# A helical minibinder against a Kocuria HNH endonuclease

A tryptophan set in a loop was the most distinctive residue of the site on the target, an HNH endonuclease from Kocuria (the sequence shown may be a single domain). Nearby, a target helix presented two alanines, a leucine and several charged side chains. The binder had 68 residues and three helices, with a long loop between the first two. Every structure and binding outcome described here was predicted by computation, and none was measured.

Target sequence: MAGFTMATRRLILERDGATCVLCGKPYRPAFDSIHHRQARGMGGSKDPATNGAANGIVLCGSGTTGHHGWVESHRAEALALGLLVSRHGRQRPDEVPVSFDGGRTWIYLADDGSRLTTERKAS

Starting binder: SAEEERRRIRFNAVSQIPEEEFDEEEPEEIRRRMEEMRRIARRGEEASDEERERAFDELLEAIRRRHQ

The two are predicted to dock like this:
């Protein structure tokens, strides 16, 4: 089954500074994850949004460990922060804002690897 | 305004989450606050932006307390 391409993984890592978005720990390829915010479903998904950079975030750990494990075991909280994106609505990852700091600031992630802030001090 | 629309989008993204997506072991405070957001969403235009923001802020505060 297809996951993120190597080019898309590179965009996500560059966007996230090769660190976990929740704690800043440096990314280790053998131990850490590029997490899908919106799951691909049972039979996989051919939707480009599922495999686009807006659907990926860098998290320490994998399986049940680190912040990857936290997100998977605290689904309501993760959904409220946009760290997970529900498959049951018509929500697309690039349309669901995410917060990496407990809801204090919010951004949108784009498939070109950019972050689009919704905060304003300057505007 | 654009800022009001962005806030509404965040509220809507959370308030539309089906209860089936919650972990059965999800903390009761989180469940209650998510349910309150759903109740406000069901009232549609009768609910004010202030009510939406207050409910969402309370949920986020509860999440922050647990994450510390």
């Amino acid at each position: 089954m297809a996951g993120f391409t190597m080019a898309t993984r590179r965009l996500i890592l560059e966007r996230d500074g090769a660190t976990c978005v929740l704690c800043g720990k440096p990314y280790r390829p053998a131990f850490d994850s590029i997490h899908h915010r919106q799951a691909r479903g049972m039979g996989g998904s051919k939707d480009p949004a599922t495999n686009g950079a807006a659907n990926g975030i860098v998290l320490c750990g994998s399986g049940t460990t680190g912040h990857h494990g936290w997100v998977e075991s605290h689904r309501a909280e993760a959904l409220a922060l946009g760290l997970l994106v529900s498959r049951h609505g018509r929500q697309r990852p690039d349309e669901v804002p995410v917060s990496f700091d407990g809801g204090r600031t919010w951004i949108y992630l784009a498939d070109d690897g950019s972050r689009l802030t919704t905060e304003r001090k300057a505007s | 305004s654009a800022e009001e629309e962005r806030r509404r989008i965040r509220f809507n993204a959370v308030s539309q989450i089906p209860e089936e997506e919650f972990d059965e072991e999800e903390p009761e405070e989180i469940r209650r606050r998510m349910e309150e957001m759903r109740r406000i969403a069901r009232r549609g235009e009768e609910a004010s932006d202030e009510e939406r923001e207050r409910a969402f802020d309370e949920l986020l505060e509860a999440i922050r307390r647990r994450h510390q």

In the starting model, binder R10, F56 and L60 lay against that tryptophan, target W106. The binder loop ran along target R75, A76 and L79, while helix 3 also met target E77 and the loop at G102 to R104. In the text below, residues numbered up to 68 belong to the binder and those from 70 upward to the target. Each trial made one mutation in the current lead, initially the starting binder, and was compared with that lead.

## The binder loop and the end of helix 3

Trial 1 introduced I17V, and predicted engagement of the target waned sharply. I17, early in the binder loop, had rested against target L79. Valine keeps the branched, nonpolar character of isoleucine but is one carbon shorter. The variant could not be placed on the target with confidence, so there were no reliable new contacts to explain how so small a change had so large an effect. I17 was retained.

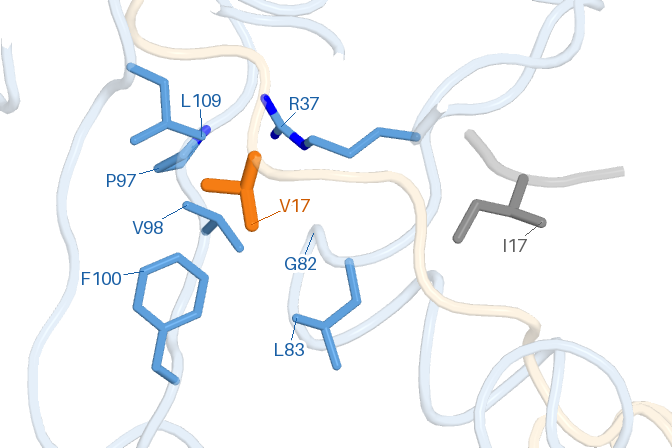
I17V, with the variant laid onto the earlier design's pose near target G82, L83, P97 and V98; in the close-ups the old side chain is gray, the new one orange and the target's residues blue. In every panel, a dashed line is a polar contact in that particular model; the text goes by what most predictions agree on, which may be fewer bonds.

Under R64I, in trial 2, the interface was predicted to become much weaker. R64, near the end of helix 3, had donated a hydrogen bond to the backbone of target G102 and lain against G102 and R104, despite sharing the positive charge of the latter. Isoleucine removed that charge, but its side chain is shorter and cannot form hydrogen bonds. No dependable binding arrangement emerged. The arginine's reach to the target backbone may have been worth more than the repulsion cost, and R64 stayed.

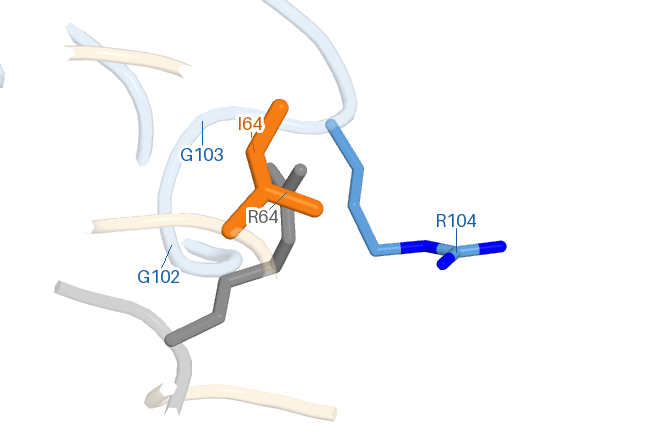
R64I beside target G102, G103 and R104.

With F22L, in trial 3, the binder was expected to bind the target more readily. Both phenylalanine and leucine at this loop position contacted target A76. The listed differences lay elsewhere: Q16 gained a hydrogen bond to target Q91, E21 came against L79, and L59 met A80. An alanine offers only a methyl group to pack against, and replacing a broad, rigid ring with a smaller aliphatic side chain may have let the binder settle more closely along the target helix. The F22L variant became the current lead.

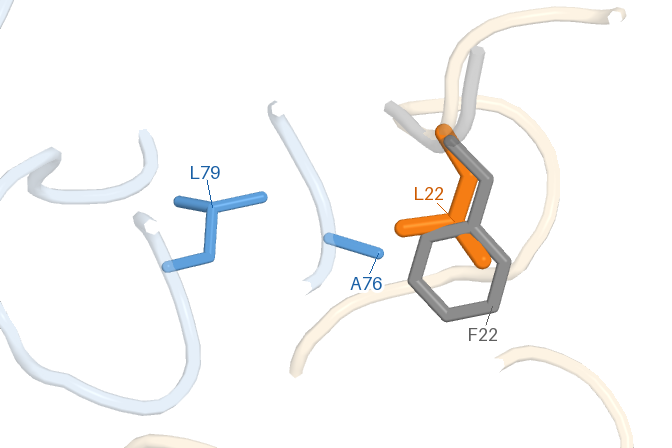
F22L with target A76 and L79.

## The face of the target helix

Trial 4 tested L59M, and judged against the current lead, the variant's predicted hold on the target was looser. L59, in helix 3, had covered target A80, whereas the longer methionine reached both A76 and A80. D23, E26 and F56 also picked up contacts, but Q16 lost its hydrogen bond to Q91, and E21 lost both its salt bridge with R75 and its contact with L79. Flexible methionine may have suited this shallow surface less well than leucine, although the contacts did not establish a cause. L59 was kept.

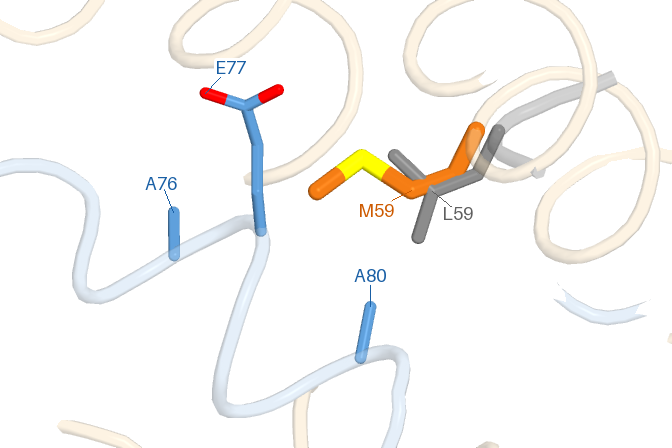
L59M facing target A76, E77 and A80.

In trial 5, I17A had essentially no effect on predicted binding. Alanine still touched target L79, despite having three fewer carbons. E21 gave up its salt bridge with R75 and its contact with L79 but gained a hydrogen bond to the backbone of R87. Q16 lost its bond to Q91, while D23 met S73 and F56 met A80. The same losses had accompanied L59M, so they were unlikely to account for that result alone. A large side chain appeared dispensable at position 17 in this background, but the lead did not change.

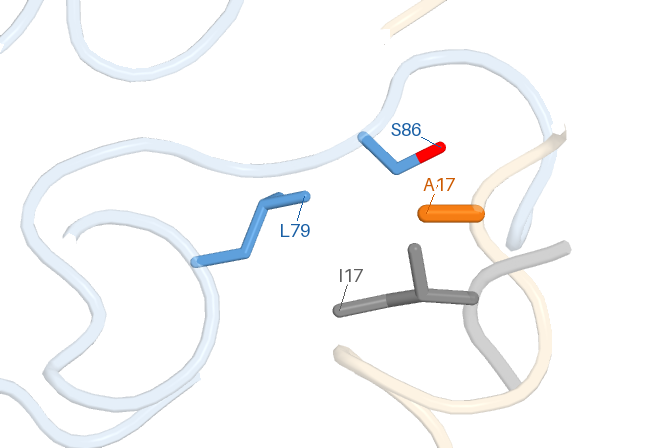
I17A with target L79 and S86.

Trial 6 made I63Q, and computed engagement of the target fell steeply. I63, in helix 3, had packed against target E77. Although glutamate ends in a charge, its methylene groups provide a nonpolar surface on which an isoleucine can rest. Glutamine put a polar amide in that position, and the model gave no trustworthy placement of the binder. A need for nonpolar packing here was a plausible inference, though it rested on one substitution. The mutation was discarded.

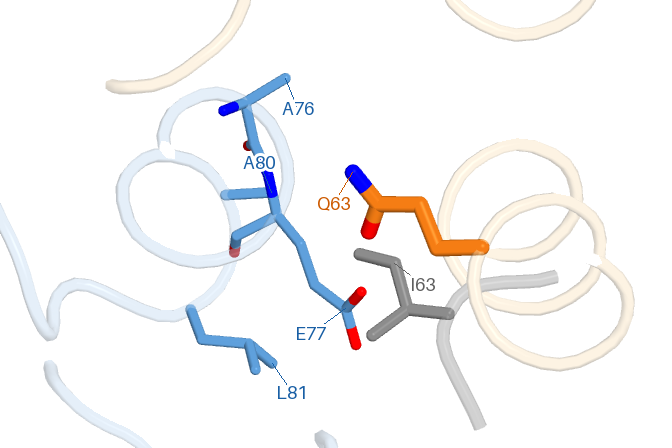
I63Q near target A76, E77, A80 and L81.

## Helix 1 and the binder loop

Under R6L, in trial 7, the modelled interface became much stronger. In the current lead, R6 of helix 1 only grazed target E119. Leucine instead packed against P97, W106 and T118, and A2 also came into contact with T118. The proline ring, the indole and the threonine methyl group form a largely nonpolar patch, which probably suited a hydrophobic side chain better than a long, charged one. Elsewhere, R10 left P97, E21 left L79, and E26 no longer sat close to the like charge of E77. R6L was carried forward with F22L.

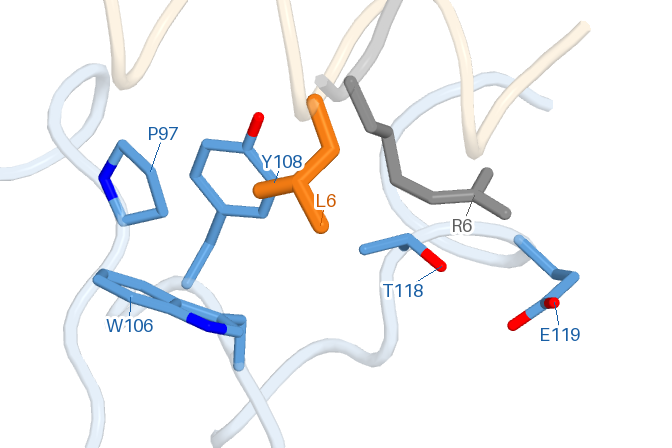
R6L among target P97, W106, Y108, T118 and E119.

The binder carrying E26I, in trial 8, was predicted to bind the target more readily. E26, in the loop, had contacted target A76 and formed a hydrogen bond to its backbone. Isoleucine kept the packing without that bond. Nearby, D23 gained a contact with H74 and a hydrogen bond to the R75 backbone. E21 bonded to the R87 backbone but lost its salt bridge with R75 and a hydrogen bond to H88, and the backbone of A13 lost its bond to Q91.

Relief of charge repulsion was a doubtful explanation, since E26 had already moved away from E77. More plausibly, a nonpolar neighbor suited the methyl group of A76 and allowed the loop to reseat. E26I joined the current lead.

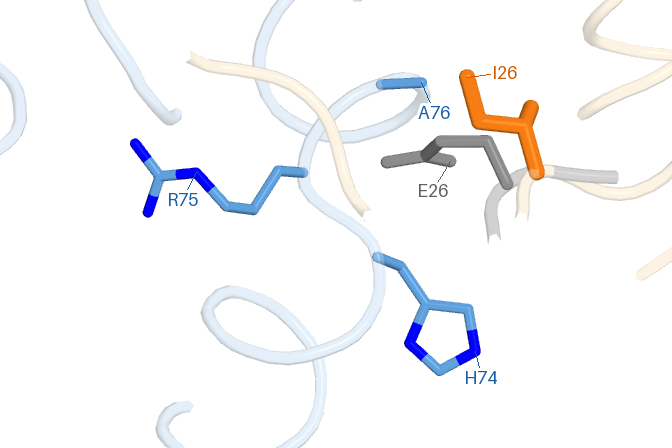
E26I beside target H74, R75 and A76.

Trial 9 introduced I17P, and relative to the current lead, the predicted grip on the target was far looser. Where isoleucine had met target L79, the proline variant yielded no reliable complex from which to read contacts. Proline restricts backbone rotation and lacks an amide hydrogen, so it may have distorted the loop that presents P18, E21 and L22 to the target. I17 remained in place.

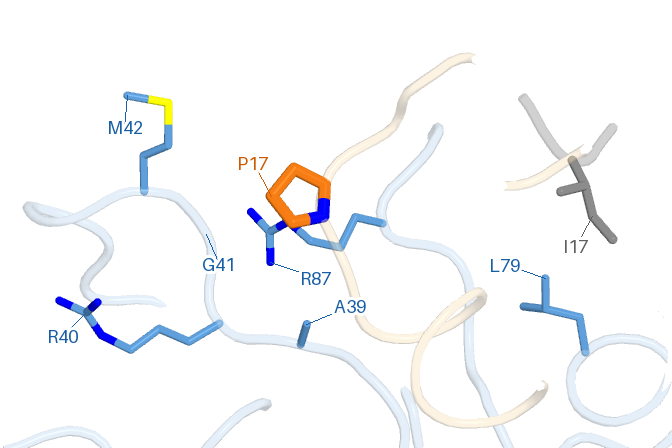
I17P, with the variant laid onto the earlier design's pose near target R40, G41, L79 and R87.

In trial 10, A13N made no appreciable difference to computed binding. A13, in helix 1, had been only marginally in contact with target Q91. Asparagine packed against it, and I63 gained a contact with L81. Two amide side chains can form a hydrogen bond, but none appeared between N13 and Q91, which may be why the closer approach brought no benefit. The mutation was not adopted.

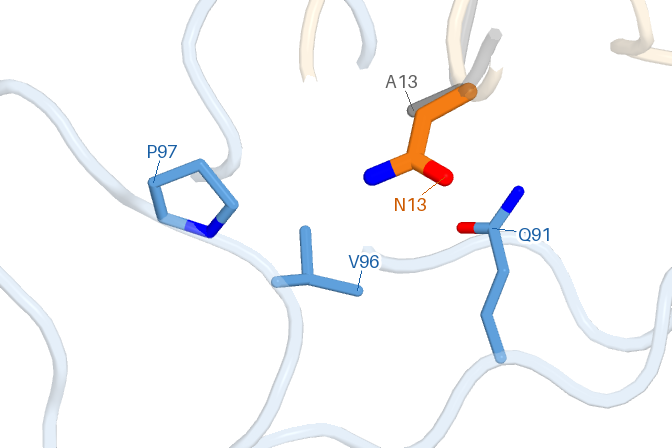
A13N with target Q91, V96 and P97.

## Around the target tryptophan and the adjoining helix

Trial 11 applied R64I to the lead that now carried three mutations, and predicted engagement of the target waned. Arginine had again provided a hydrogen bond to the G102 backbone and packing against G102 and R104. Isoleucine scarcely reached G102, and R66 lost its packing against target E77. The penalty was smaller than in trial 2, perhaps because the rest of the interface had improved. Both trials were consistent with a useful role for a long hydrogen bond donor here, and R64 was kept.

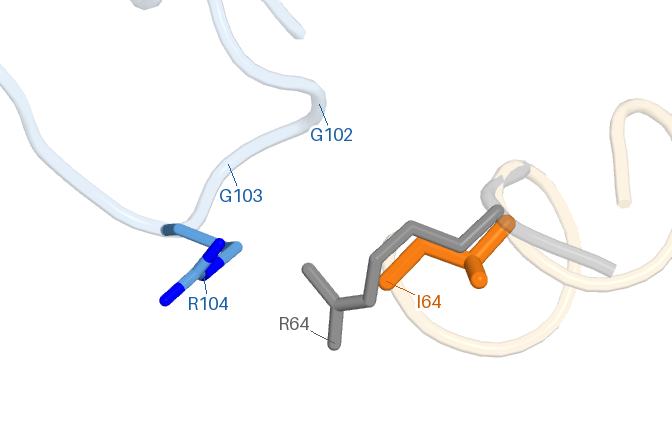
R64I opposite the target loop of G102, G103 and R104.

Under L6Y, in trial 12, the predicted interface became neither clearly stronger nor weaker. Tyrosine preserved the contacts that leucine made with target W106 and T118, but exchanged P97 for Y108, while A2 lost touch with T118. The patch thus seemed to accept either an aliphatic or an aromatic side chain, with the larger ring trading one contact for another. L6 stayed in the lead.

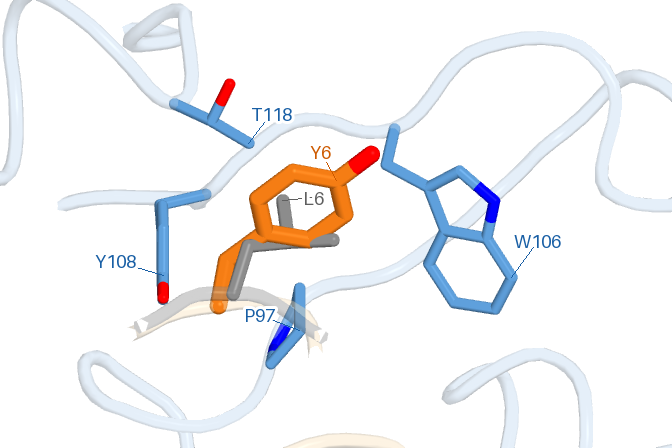
L6Y among target P97, W106, Y108 and T118.

With I17T, in trial 13, the binder was expected to bind the target about as before. Threonine maintained the contact with target L79, although E21 lost a backbone hydrogen bond to R75. Because threonine resembles valine in shape and alanine is smaller still, neither branching nor reduced size readily explained the I17V result. That mutation had been tested only in the starting binder, which may have been less tolerant of change. The lead kept I17.

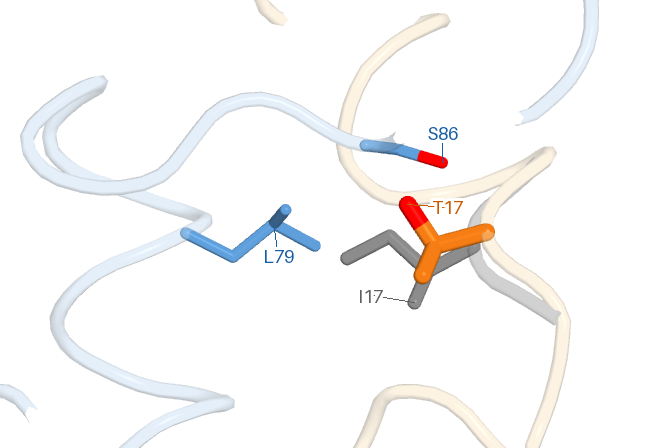
I17T with target L79 and S86.

Trial 14 tested R10W, and against the current lead, the variant's modelled hold was looser. R10, in helix 1, had lain against target W106. Tryptophan kept this contact, added V96 and P97, and formed a hydrogen bond to the backbone of A80. A2 also met E119, but I9 lost P97 and R66 lost its packing on E77. The bulky indole may have won its own contacts by displacing those of other binder residues. R10 was retained.

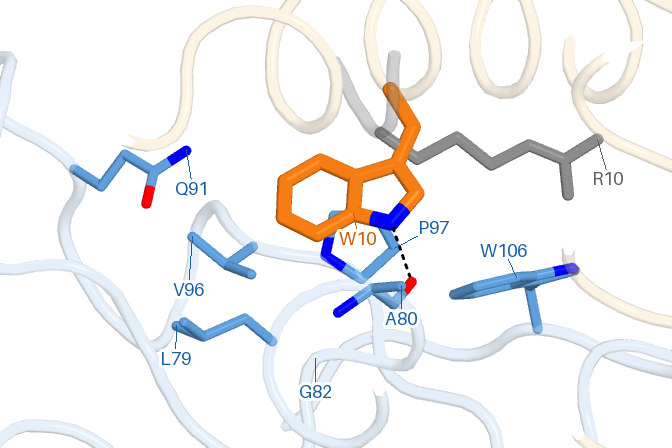
R10W near target A80, V96, P97 and W106.

In trial 15, A2W was predicted to be unfavorable for binding. Alanine, at the start of helix 1, had touched target T118, and tryptophan touched that same residue and no other. Much of the large ring presumably remained exposed at the edge of the interface, but the unchanged contacts did not explain the decline. A2 was left as it was.

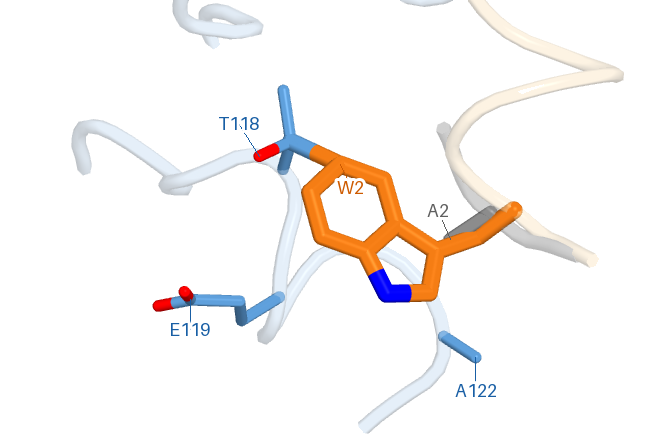
A2W beside target T118, E119 and A122.

Trial 16 introduced L59I, and computed engagement of the target diminished. Leucine had packed against target A80, which isoleucine only brushed. I63 gained a contact with L81, but I26 lost its contact with A76. Isoleucine branches closer to the backbone and suits a helix somewhat less well than leucine. Together with L59M, this suggested that the position depended on leucine's particular shape as well as on hydrophobicity. The mutation was not kept.

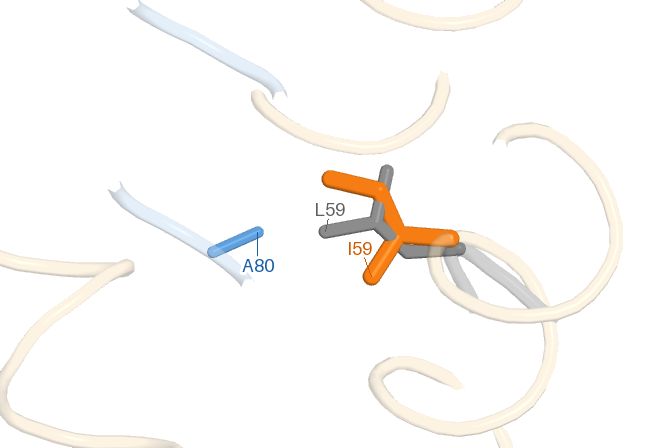
L59I opposite target A80.

## The interface as a whole

The best design overall was the lead established in trial 8, carrying R6L, F22L and E26I. Its interface was modelled with confidence, and it was predicted to bind far better than the starting binder.

Final binder: SAEEELRRIRFNAVSQIPEEELDEEIPEEIRRRMEEMRRIARRGEEASDEERERAFDELLEAIRRRHQ

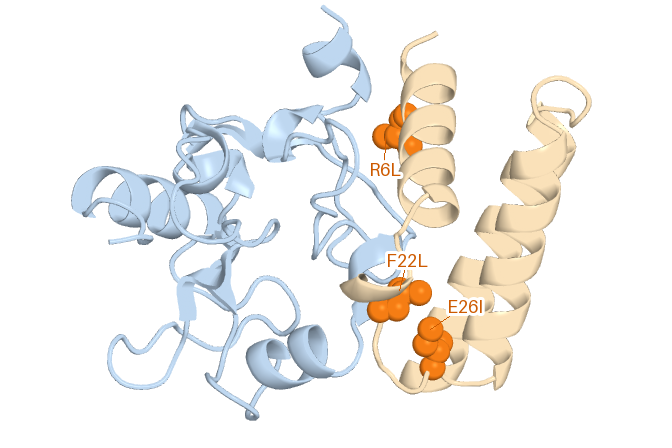
The whole final complex, with the target in pale blue, the binder in pale orange and the side chains changed by R6L, F22L and E26I as orange spheres.

The predictions favored nonpolar side chains on two parts of this target. At the patch formed by P97, W106 and T118, binder position 6 did best with leucine, and tyrosine served about equally well. Along the target helix, the favored residues were L22 and I26 against A76, L59 against A80, and I63 against the stem of E77. Among polar residues, R64 was preferred to isoleucine for reaching the G102 backbone. The final model also used E21 and D23 for hydrogen bonds to the target backbone, R66 for a salt bridge with E77, and F56 and L60 for packing on W106, although none of these was mutated.

The predictions disfavored arginine at position 6, phenylalanine at 22, glutamate at 26, glutamine at 63, methionine or isoleucine at 59, and tryptophan at 2 or 10. Position 17 accepted alanine and threonine, but not proline or, in the starting binder, valine. Overall, they favored medium-sized aliphatic side chains fitted to the target's shallow nonpolar surfaces, with polar groups kept where they could reach its backbone, and gave no advantage to added bulk alone.